Side-chain changes in a minibinder against a clam collagen X-like protein

The starting design was a 71-residue minibinder that laid two helices and their connecting loop across a largely β-stranded surface of its target, the collagen alpha-1(X) chain-like protein of Mercenaria mercenaria. None of the binders was made or assayed, and all structures and binding effects are predictions.

Target sequence: MQSTSIAATIQFNKTRTPNVAFRAILSKNLGKVTAGKVIVFDQVDLNHGNAYGARHGFFTAPYNGTYLFSMGLGNPAGKPGAFFLRKNGKGIEYAFAGHTTGWNMGGITTVAELSVDDQVWIEGEGYISGAYATARYHTSFSGVLLNAN

Starting binder sequence: MAESALKVILAIIKLEKQAVKFLAELLEDPDSAFDKKMVKEQLERQKKFFEFIKKFYKEQGGKGLEEVLRQ

Computed backbone of the complex, before any changes:
């Protein structure tokens, strides 16, 4: 009788990019969002690393690194609007939503270099009729750590 | 990369496909309230991000990309 004992095997997993990922959506319509209003995505479907705060609407970077962020924006027909993606208060991207006919999805994806504790959020821009944040069409905010430094 | 992170990236790819389509439609809308130069610049950035994130997803071993792109 012979069992193979693998020196088993103390095995350290090599460090890979830590698992930081979130996806959050609105559970209810917010209606028109005034300029500068932070959008709190209150229904968090996934929050590995616990970096997204559903009470305040901020993503807080737990690692230095390169992050992917995306927002999906569903606006009713005839309700054009815009949103900022902010990093520590500075606008780093904006997104358009709204079309003259039919409901549609606007949105944006971007990449940002963050340091630990940098905060990223979505806020209304106030362009034209104001931003609309609707739950009906899965208005969403998502992010993933792509590479830690 | 963790499978749950890959799922988020795949969802982002689906949204990004729609975002590129939306921006292209907005650029061609003569009645749009949005600045055409800003829309065009955003469209070009989003096209580049779309190609980048698709490539990144494949390099990380992501599956099901063709199915999502067909929708």
């Amino acid at each position: 009788m012979q069992s193979t004992s693998i020196a088993a095997t103390i095995q350290f997993n090599k460090t890979r990019t830590p698992n930081v990922a979130f996806r959050a959506i609105l559970s209810k319509n917010l209606g028109k969002v005034t300029a500068g209003k932070v959008i709190v995505f209150d229904q968090v479907d996934l929050n590995h690393g616990n970096a997204y705060g559903a009470r305040h609407g901020f993503f807080t970077a737990p690692y230095n690194g390169t992050y992917l962020f995306s927002m999906g924006l569903g606006n009713p027909a005839g309700k054009p609007g815009a949103f900022f993606l902010r990093k520590n208060g500075k606008g780093i991207e904006y997104a358009f939503a709204g079309h003259t006919t039919g409901w549609n999805m606007g949105g944006i994806t971007t990449v940002a270099e963050l340091s630990v504790d940098d905060q990223v959020w979505i806020e209304g821009e106030g362009y034209i009729s104001g931003a609309y944040a609707t739950a009906r069409y899965h208005t969403s905010f998502s992010g993933v750590l792509l590479n830690a430094n | 990369m963790a499978e749950s992170a890959l799922k988020v990236i795949l969802a982002i790819i689906k949204l990004e496909k729609q975002a590129v389509k939306f921006l292209a439609e907005l650029l061609e809308d003569p009645d749009s309230a949005f600045d055409k130069k800003m829309v065009k610049e955003q469209l070009e950035r989003q096209k580049k991000f779309f190609e980048f994130i698709k490539k990144f997803y494949k390099e990380q071993g992501g599956k099901g990309l063709e199915e999502v792109l067909r929708q």

The binder's first helix ran from target N19 and H48, which hydrogen-bonded to binder S4, past target T109 to the target's F96–G106 segment, where binder F22 lay. In the connecting loop, binder F34 rested on target P80, G81, F96 and I128. The second helix returned across target F96 and I108 toward L146, with binder R45 forming a salt bridge to target E93. Each variant added changes to the running best, initially this design, and was compared with it. All changes refer to binder positions.

1. L26F+Q46A was computed to be strongly unfavorable. In the first helix, L26 had rested on target F96, whereas the larger phenylalanine met target W103 and N104 in a shifted pose. In the second, alanine lacked the reach and the amide with which Q46 had contacted target I108 and hydrogen-bonded to the T109 backbone. Binder F22 also left target F96, so the new contacts apparently did not repay the lost ones.

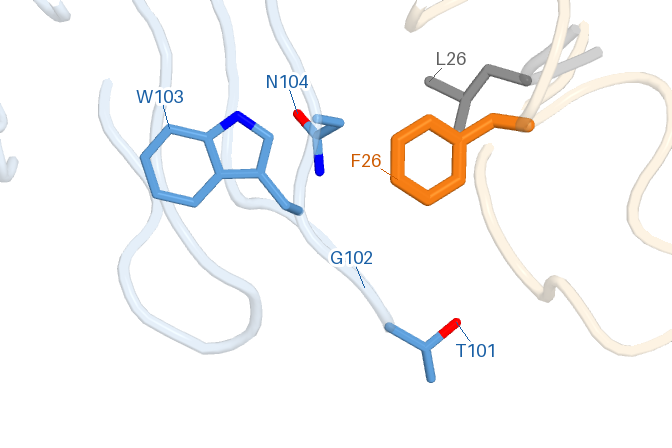
L26F near target W103 and N104, with the old binder laid onto the new pose; the old side chain is gray, the new one orange and target residues blue. The close-ups each come from a single predicted structure, whose polar contacts are dashed; some don't hold up in repeat predictions, and the text doesn't count them.

2. With S4D+L26P, predicted affinity decreased sharply. Aspartate gave up the serine's hydrogen bonds to target N19 and H48, touching L46 instead. Proline at position 26 left target F96 and only grazed H99. Lacking a backbone NH, proline fits poorly within helices, so both ends of the first helix may have suffered.

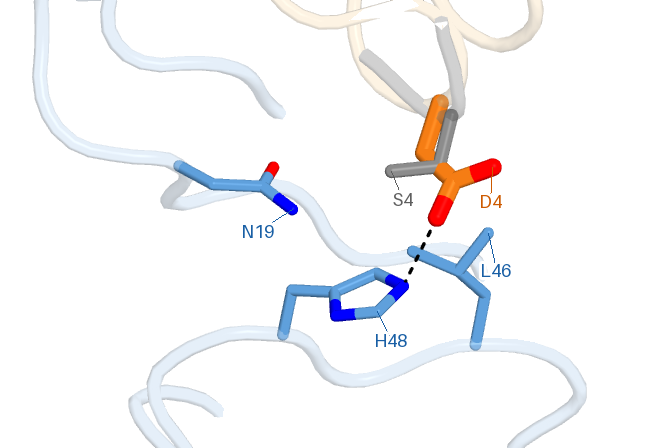
S4D with target N19, L46 and H48.

3. S4A+R45E also had a strongly negative predicted effect. Alanine lay against target L46 and H48 but had no hydroxyl to keep the serine's hydrogen bonds. Glutamate at position 45 lost the salt bridge to target E93 and made no lasting contact, plausibly because like charges repel. The starting design remained the running best.

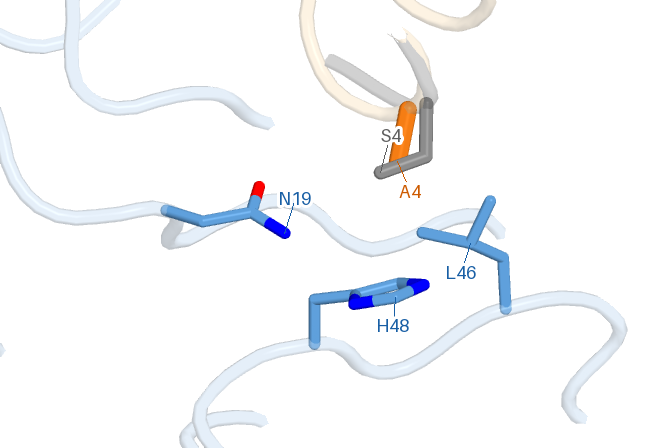
S4A with target N19, L46 and H48.

4. E16T+A33P was expected to enhance affinity and became the running best. E16, in the first helix, had hydrogen-bonded to both the side chain and backbone of target T109; threonine kept the side-chain bond and nestled against that residue. In the loop, A33 had merely brushed target I128, while proline contacted both P80 and I128. A stiffer loop and the removal of a charge from the interface could each have contributed.

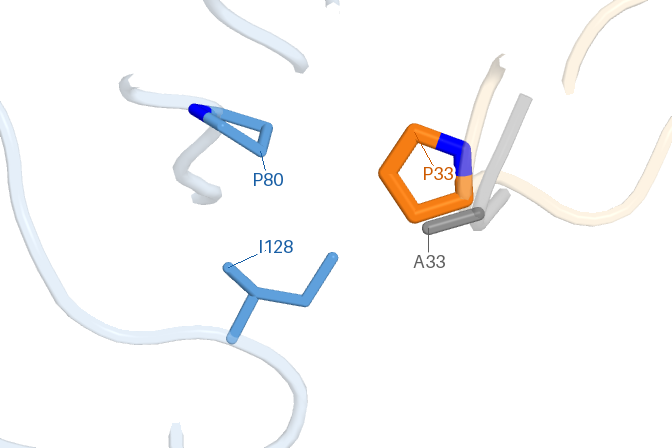
A33P with target P80 and I128.

5. Predicted affinity decreased with F22L+L23A+Q46Y+F56W. Leucine at position 22 kept target A97, N104 and M105 but lost the ring's contacts with F96, G98, H99 and G106, and alanine at 23 withdrew from F96. Tyrosine at 46 traded target I108 and T109 for G107, while tryptophan at 56 stayed on L146 and added a hydrogen bond to N147. Thinner coverage of target F96 may have outweighed the gains.

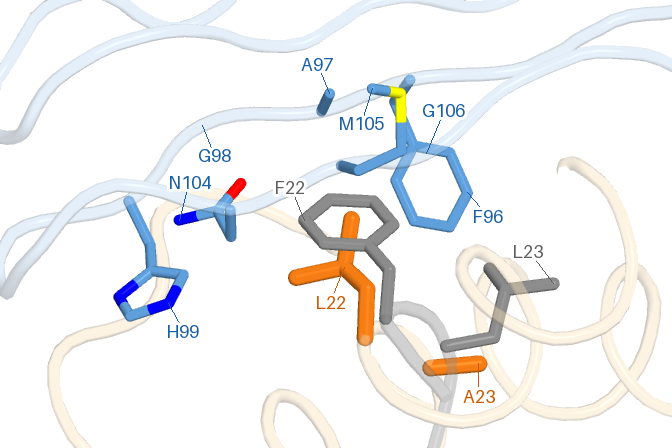
F22L and L23A with target F96–H99 and N104–G106.

6. Q18L+Q46R was computed to be highly unfavorable. Beforehand, Q18 in the first helix had only skimmed target M105, and Q46 had lain against target I108 and T109, bonding to the latter's backbone. A long cation might be hard to accommodate there, but the variant could not be placed reliably on the target, so its contacts offered no explanation.

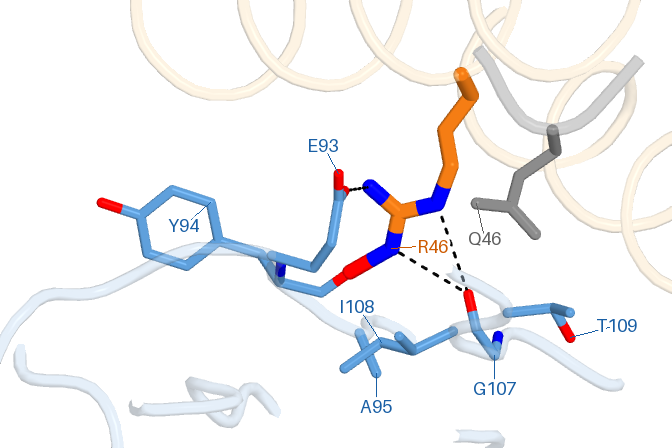
Q46R with target E93–A95 and G107–T109.

7. M38D+F56L was expected to reduce affinity greatly. M38, in the second helix, had leaned on target Y94, whereas the short, charged aspartate hardly reached Y94 or F96. Binder P33 and F34 also lost target P80. Leucine at position 56 retained target L146, so the visible damage centered on position 38 and the nearby loop, where an acid probably suited the aromatic surface poorly.

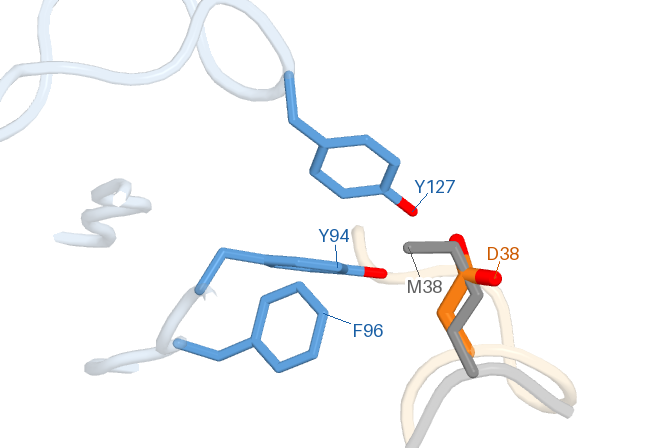
M38D with target Y94, F96 and Y127.

8. The predicted effect of A5L+D29H was strongly negative. Both original residues had been marginal to the interface. Leucine now reached target V144, and histidine in the loop contacted target H99 and hydrogen-bonded to T101. However, binder A2 and S4 lost their contacts with target N19, and binder L23 left F96. The added bulk may have unseated the first helix.

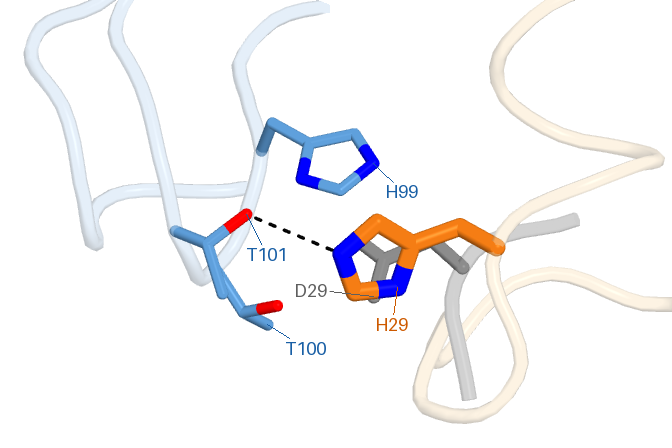
D29H with target H99, T100 and T101.

9. Predicted affinity increased with A19Q+D31K, and both changes were carried forward. A19, in the first helix, had simply touched target G107. Glutamine extended to I108 and hydrogen-bonded to the backbone of target M71 and to both the backbone and side chain of T109, although binder Q46 lost its own bond to T109. Lysine in the loop touched target T100 as aspartate had. The glutamine's network was the likelier source of the gain, though it was not tried alone.

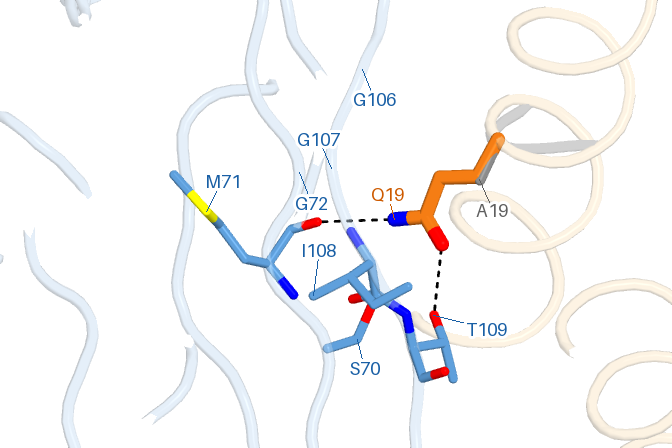
A19Q with target S70–G72 and G106–T109.

10. M1A+F52Y was computed to be unfavorable. Binder M1 at the N terminus and F52 in the second helix had both lain on target L146. Alanine made only glancing contact with target K14, tyrosine turned to target I6, and binder I53 lost target L68. Uncovering these nonpolar target side chains was a plausible cost.

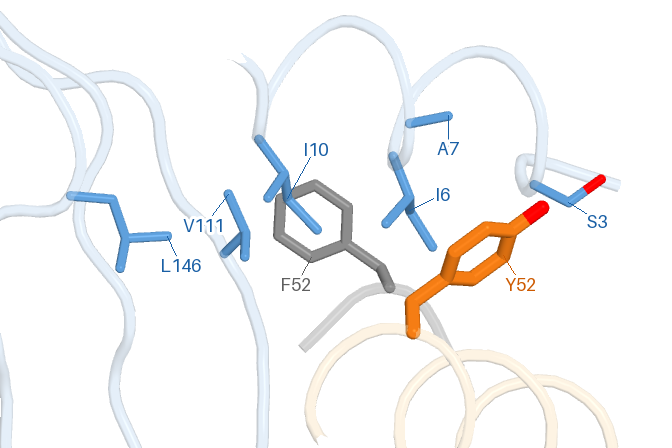
F52Y with target I6, V111 and L146 among the surrounding residues.

11. For T16P+R45V, predicted affinity decreased steeply. Proline still touched target T109 but could not supply the threonine's hydrogen bond, and it probably strained the middle of the first helix. Valine at position 45 made no persistent contact. As in variant 3, the salt bridge to target E93 disappeared, here without a negative charge being introduced.

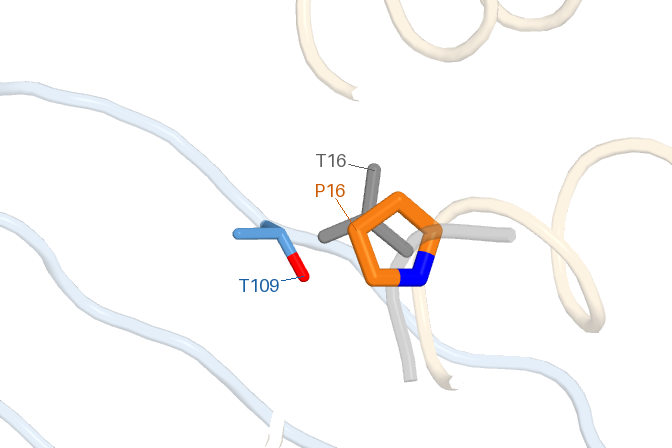
T16P with target T109.

12. F22M+M38Y had a negative predicted effect. Methionine at position 22 held target F96 and N104–G106 but missed A97–H99, which the phenyl ring had covered. Tyrosine at 38 kept target F96 and lost Y94. The binder's loop also loosened, with P33 and F34 leaving target P80 and D29 losing a hydrogen bond to T100, which may have mattered as much as the direct losses.

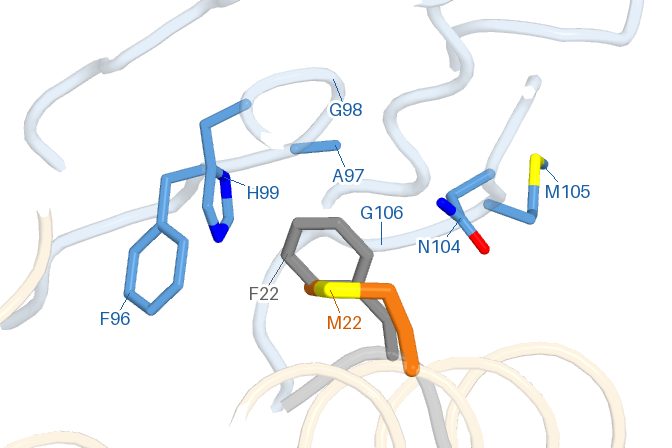
F22M with target F96–H99 and N104–G106.

13. L23F+F56W was expected to reduce affinity substantially. Phenylalanine at position 23 engaged target F96 and I108, where leucine had been only lightly in touch with F96, and tryptophan kept the contact of F56 with target L146. Meanwhile, binder F34 lost target G81 and binder F52 lost L146. The larger rings may have crowded their neighbors, but the contacts did not account well for so large a decline.

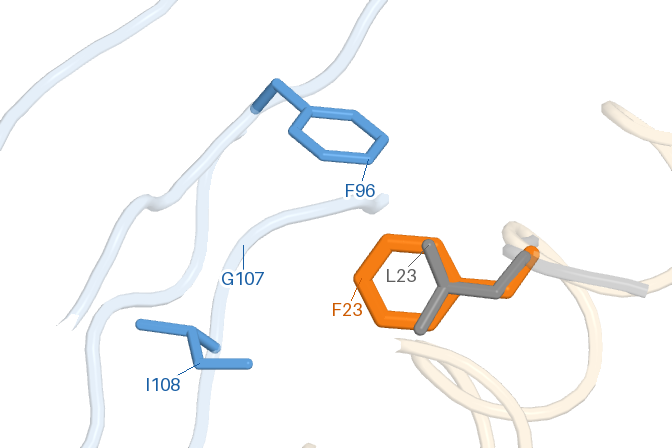
L23F with target F96, G107 and I108.

14. E25D+D29E+Q42Y+F49M was computed to be favorable and became the running best. Position 25 stayed at the fringe of target H99. The longer glutamate at 29 kept a hydrogen bond to target T100, added one to its backbone and lay against H99. In the second helix, tyrosine at 42 exchanged the glutamine's bond to the target Y94 backbone for nonpolar contact with Y94, retaining F96 and I108. Flexible methionine at 49 reached target T109 as well as T110 and V111. The gain could not be assigned to any one change.

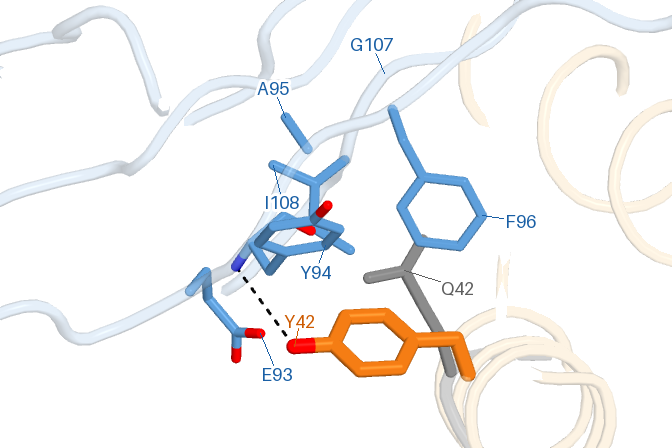
Q42Y with target Y94, F96 and I108 among the surrounding residues.

15. S4P+V8I+I12K+Y42N led to a large decrease in predicted affinity. Proline lost the serine's bonds to target N19 and H48, while isoleucine at position 8 added target V144 to L46. Lysine at 12 kept the isoleucine's neighbors and hydrogen-bonded to target S70 and S142, but placed a charge beside nonpolar L68 and V144, probably at a desolvation cost. Asparagine at 42 bonded to the target Y94 backbone yet fell short of I108.

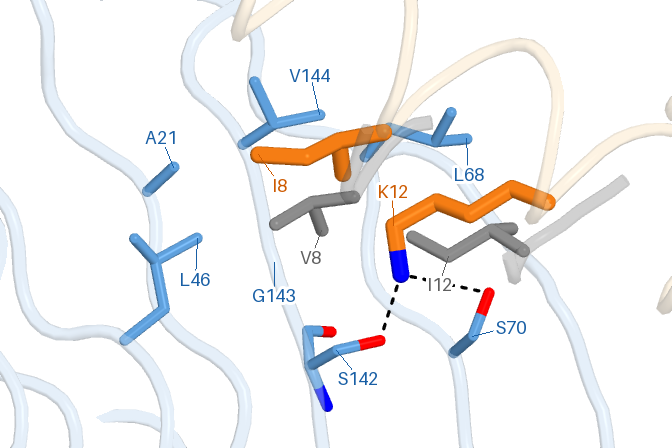
I12K and V8I with target L46, L68, S70, S142 and V144 among the surrounding residues.

16. F22E+Y42K left predicted affinity about unchanged, and the running best was retained. Glutamate at position 22 kept only target N104–G106, though binder L26 and F34 picked up the vacated H99. Lysine at 42 preserved contact with target F96 and I108, hydrogen-bonded to the Y94 backbone and formed a salt bridge with E93. These gains may have offset the missing ring, suggesting that F22 was replaceable in some settings.

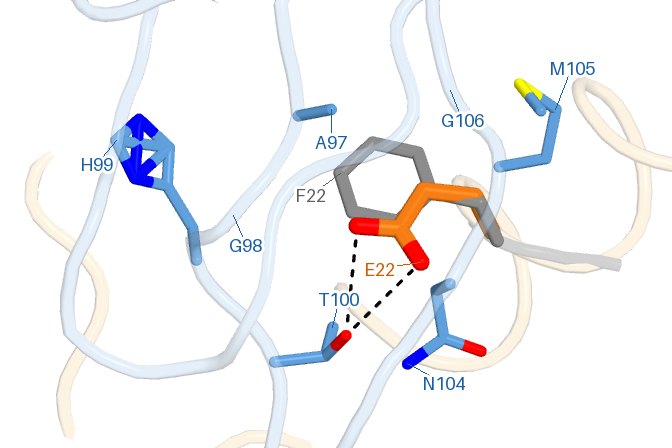
F22E with target A97–T100 and N104–G106.

The best design overall was variant 14, carrying E16T+A19Q+E25D+D29E+D31K+A33P+Q42Y+F49M. Its interface was modelled with confidence, and its predicted affinity was far above that of the start.

Final binder sequence: MAESALKVILAIIKLTKQQVKFLADLLEEPKSPFDKKMVKEYLERQKKMFEFIKKFYKEQGGKGLEEVLRQ

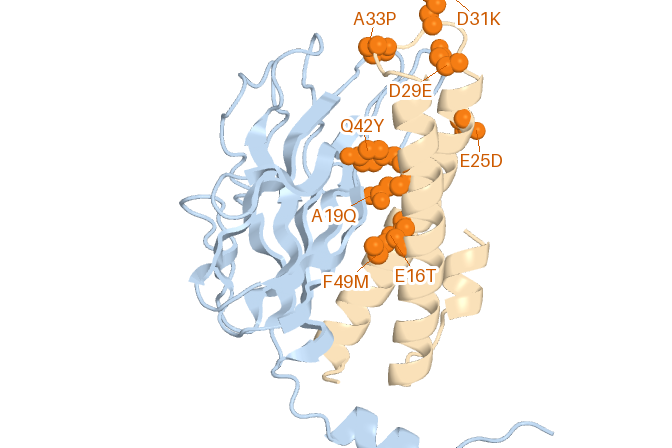
The final complex, with the target pale blue, the binder pale orange and side chains that differ from the start as orange spheres.

Because changes always came in groups, the preferences at single positions remain inferences. The predictions favored nonpolar coverage of target F96 and its surroundings by binder F22, L23, L26, F34, M38 and V39, with P33 against target P80 and I128. Position 42 suited a side chain large enough to reach target I108, such as tyrosine or perhaps lysine. Binder I12 and I53 covered target L68, M49 covered T109–V111, and M1, F52 and F56 covered L146.

The favored polar groups had specific partners: binder S4 with target N19 and H48, T16 and Q19 with target T109 and nearby backbone, E29 with target T100, and R45 with target E93. Every variant replacing binder S4, R45 or Q46 was computed to be unfavorable. The predictions also argued against proline in the first helix, charge at positions 12 and 38, and larger rings at 23, 26 and 56, since added local contacts were often accompanied by losses elsewhere on the interface.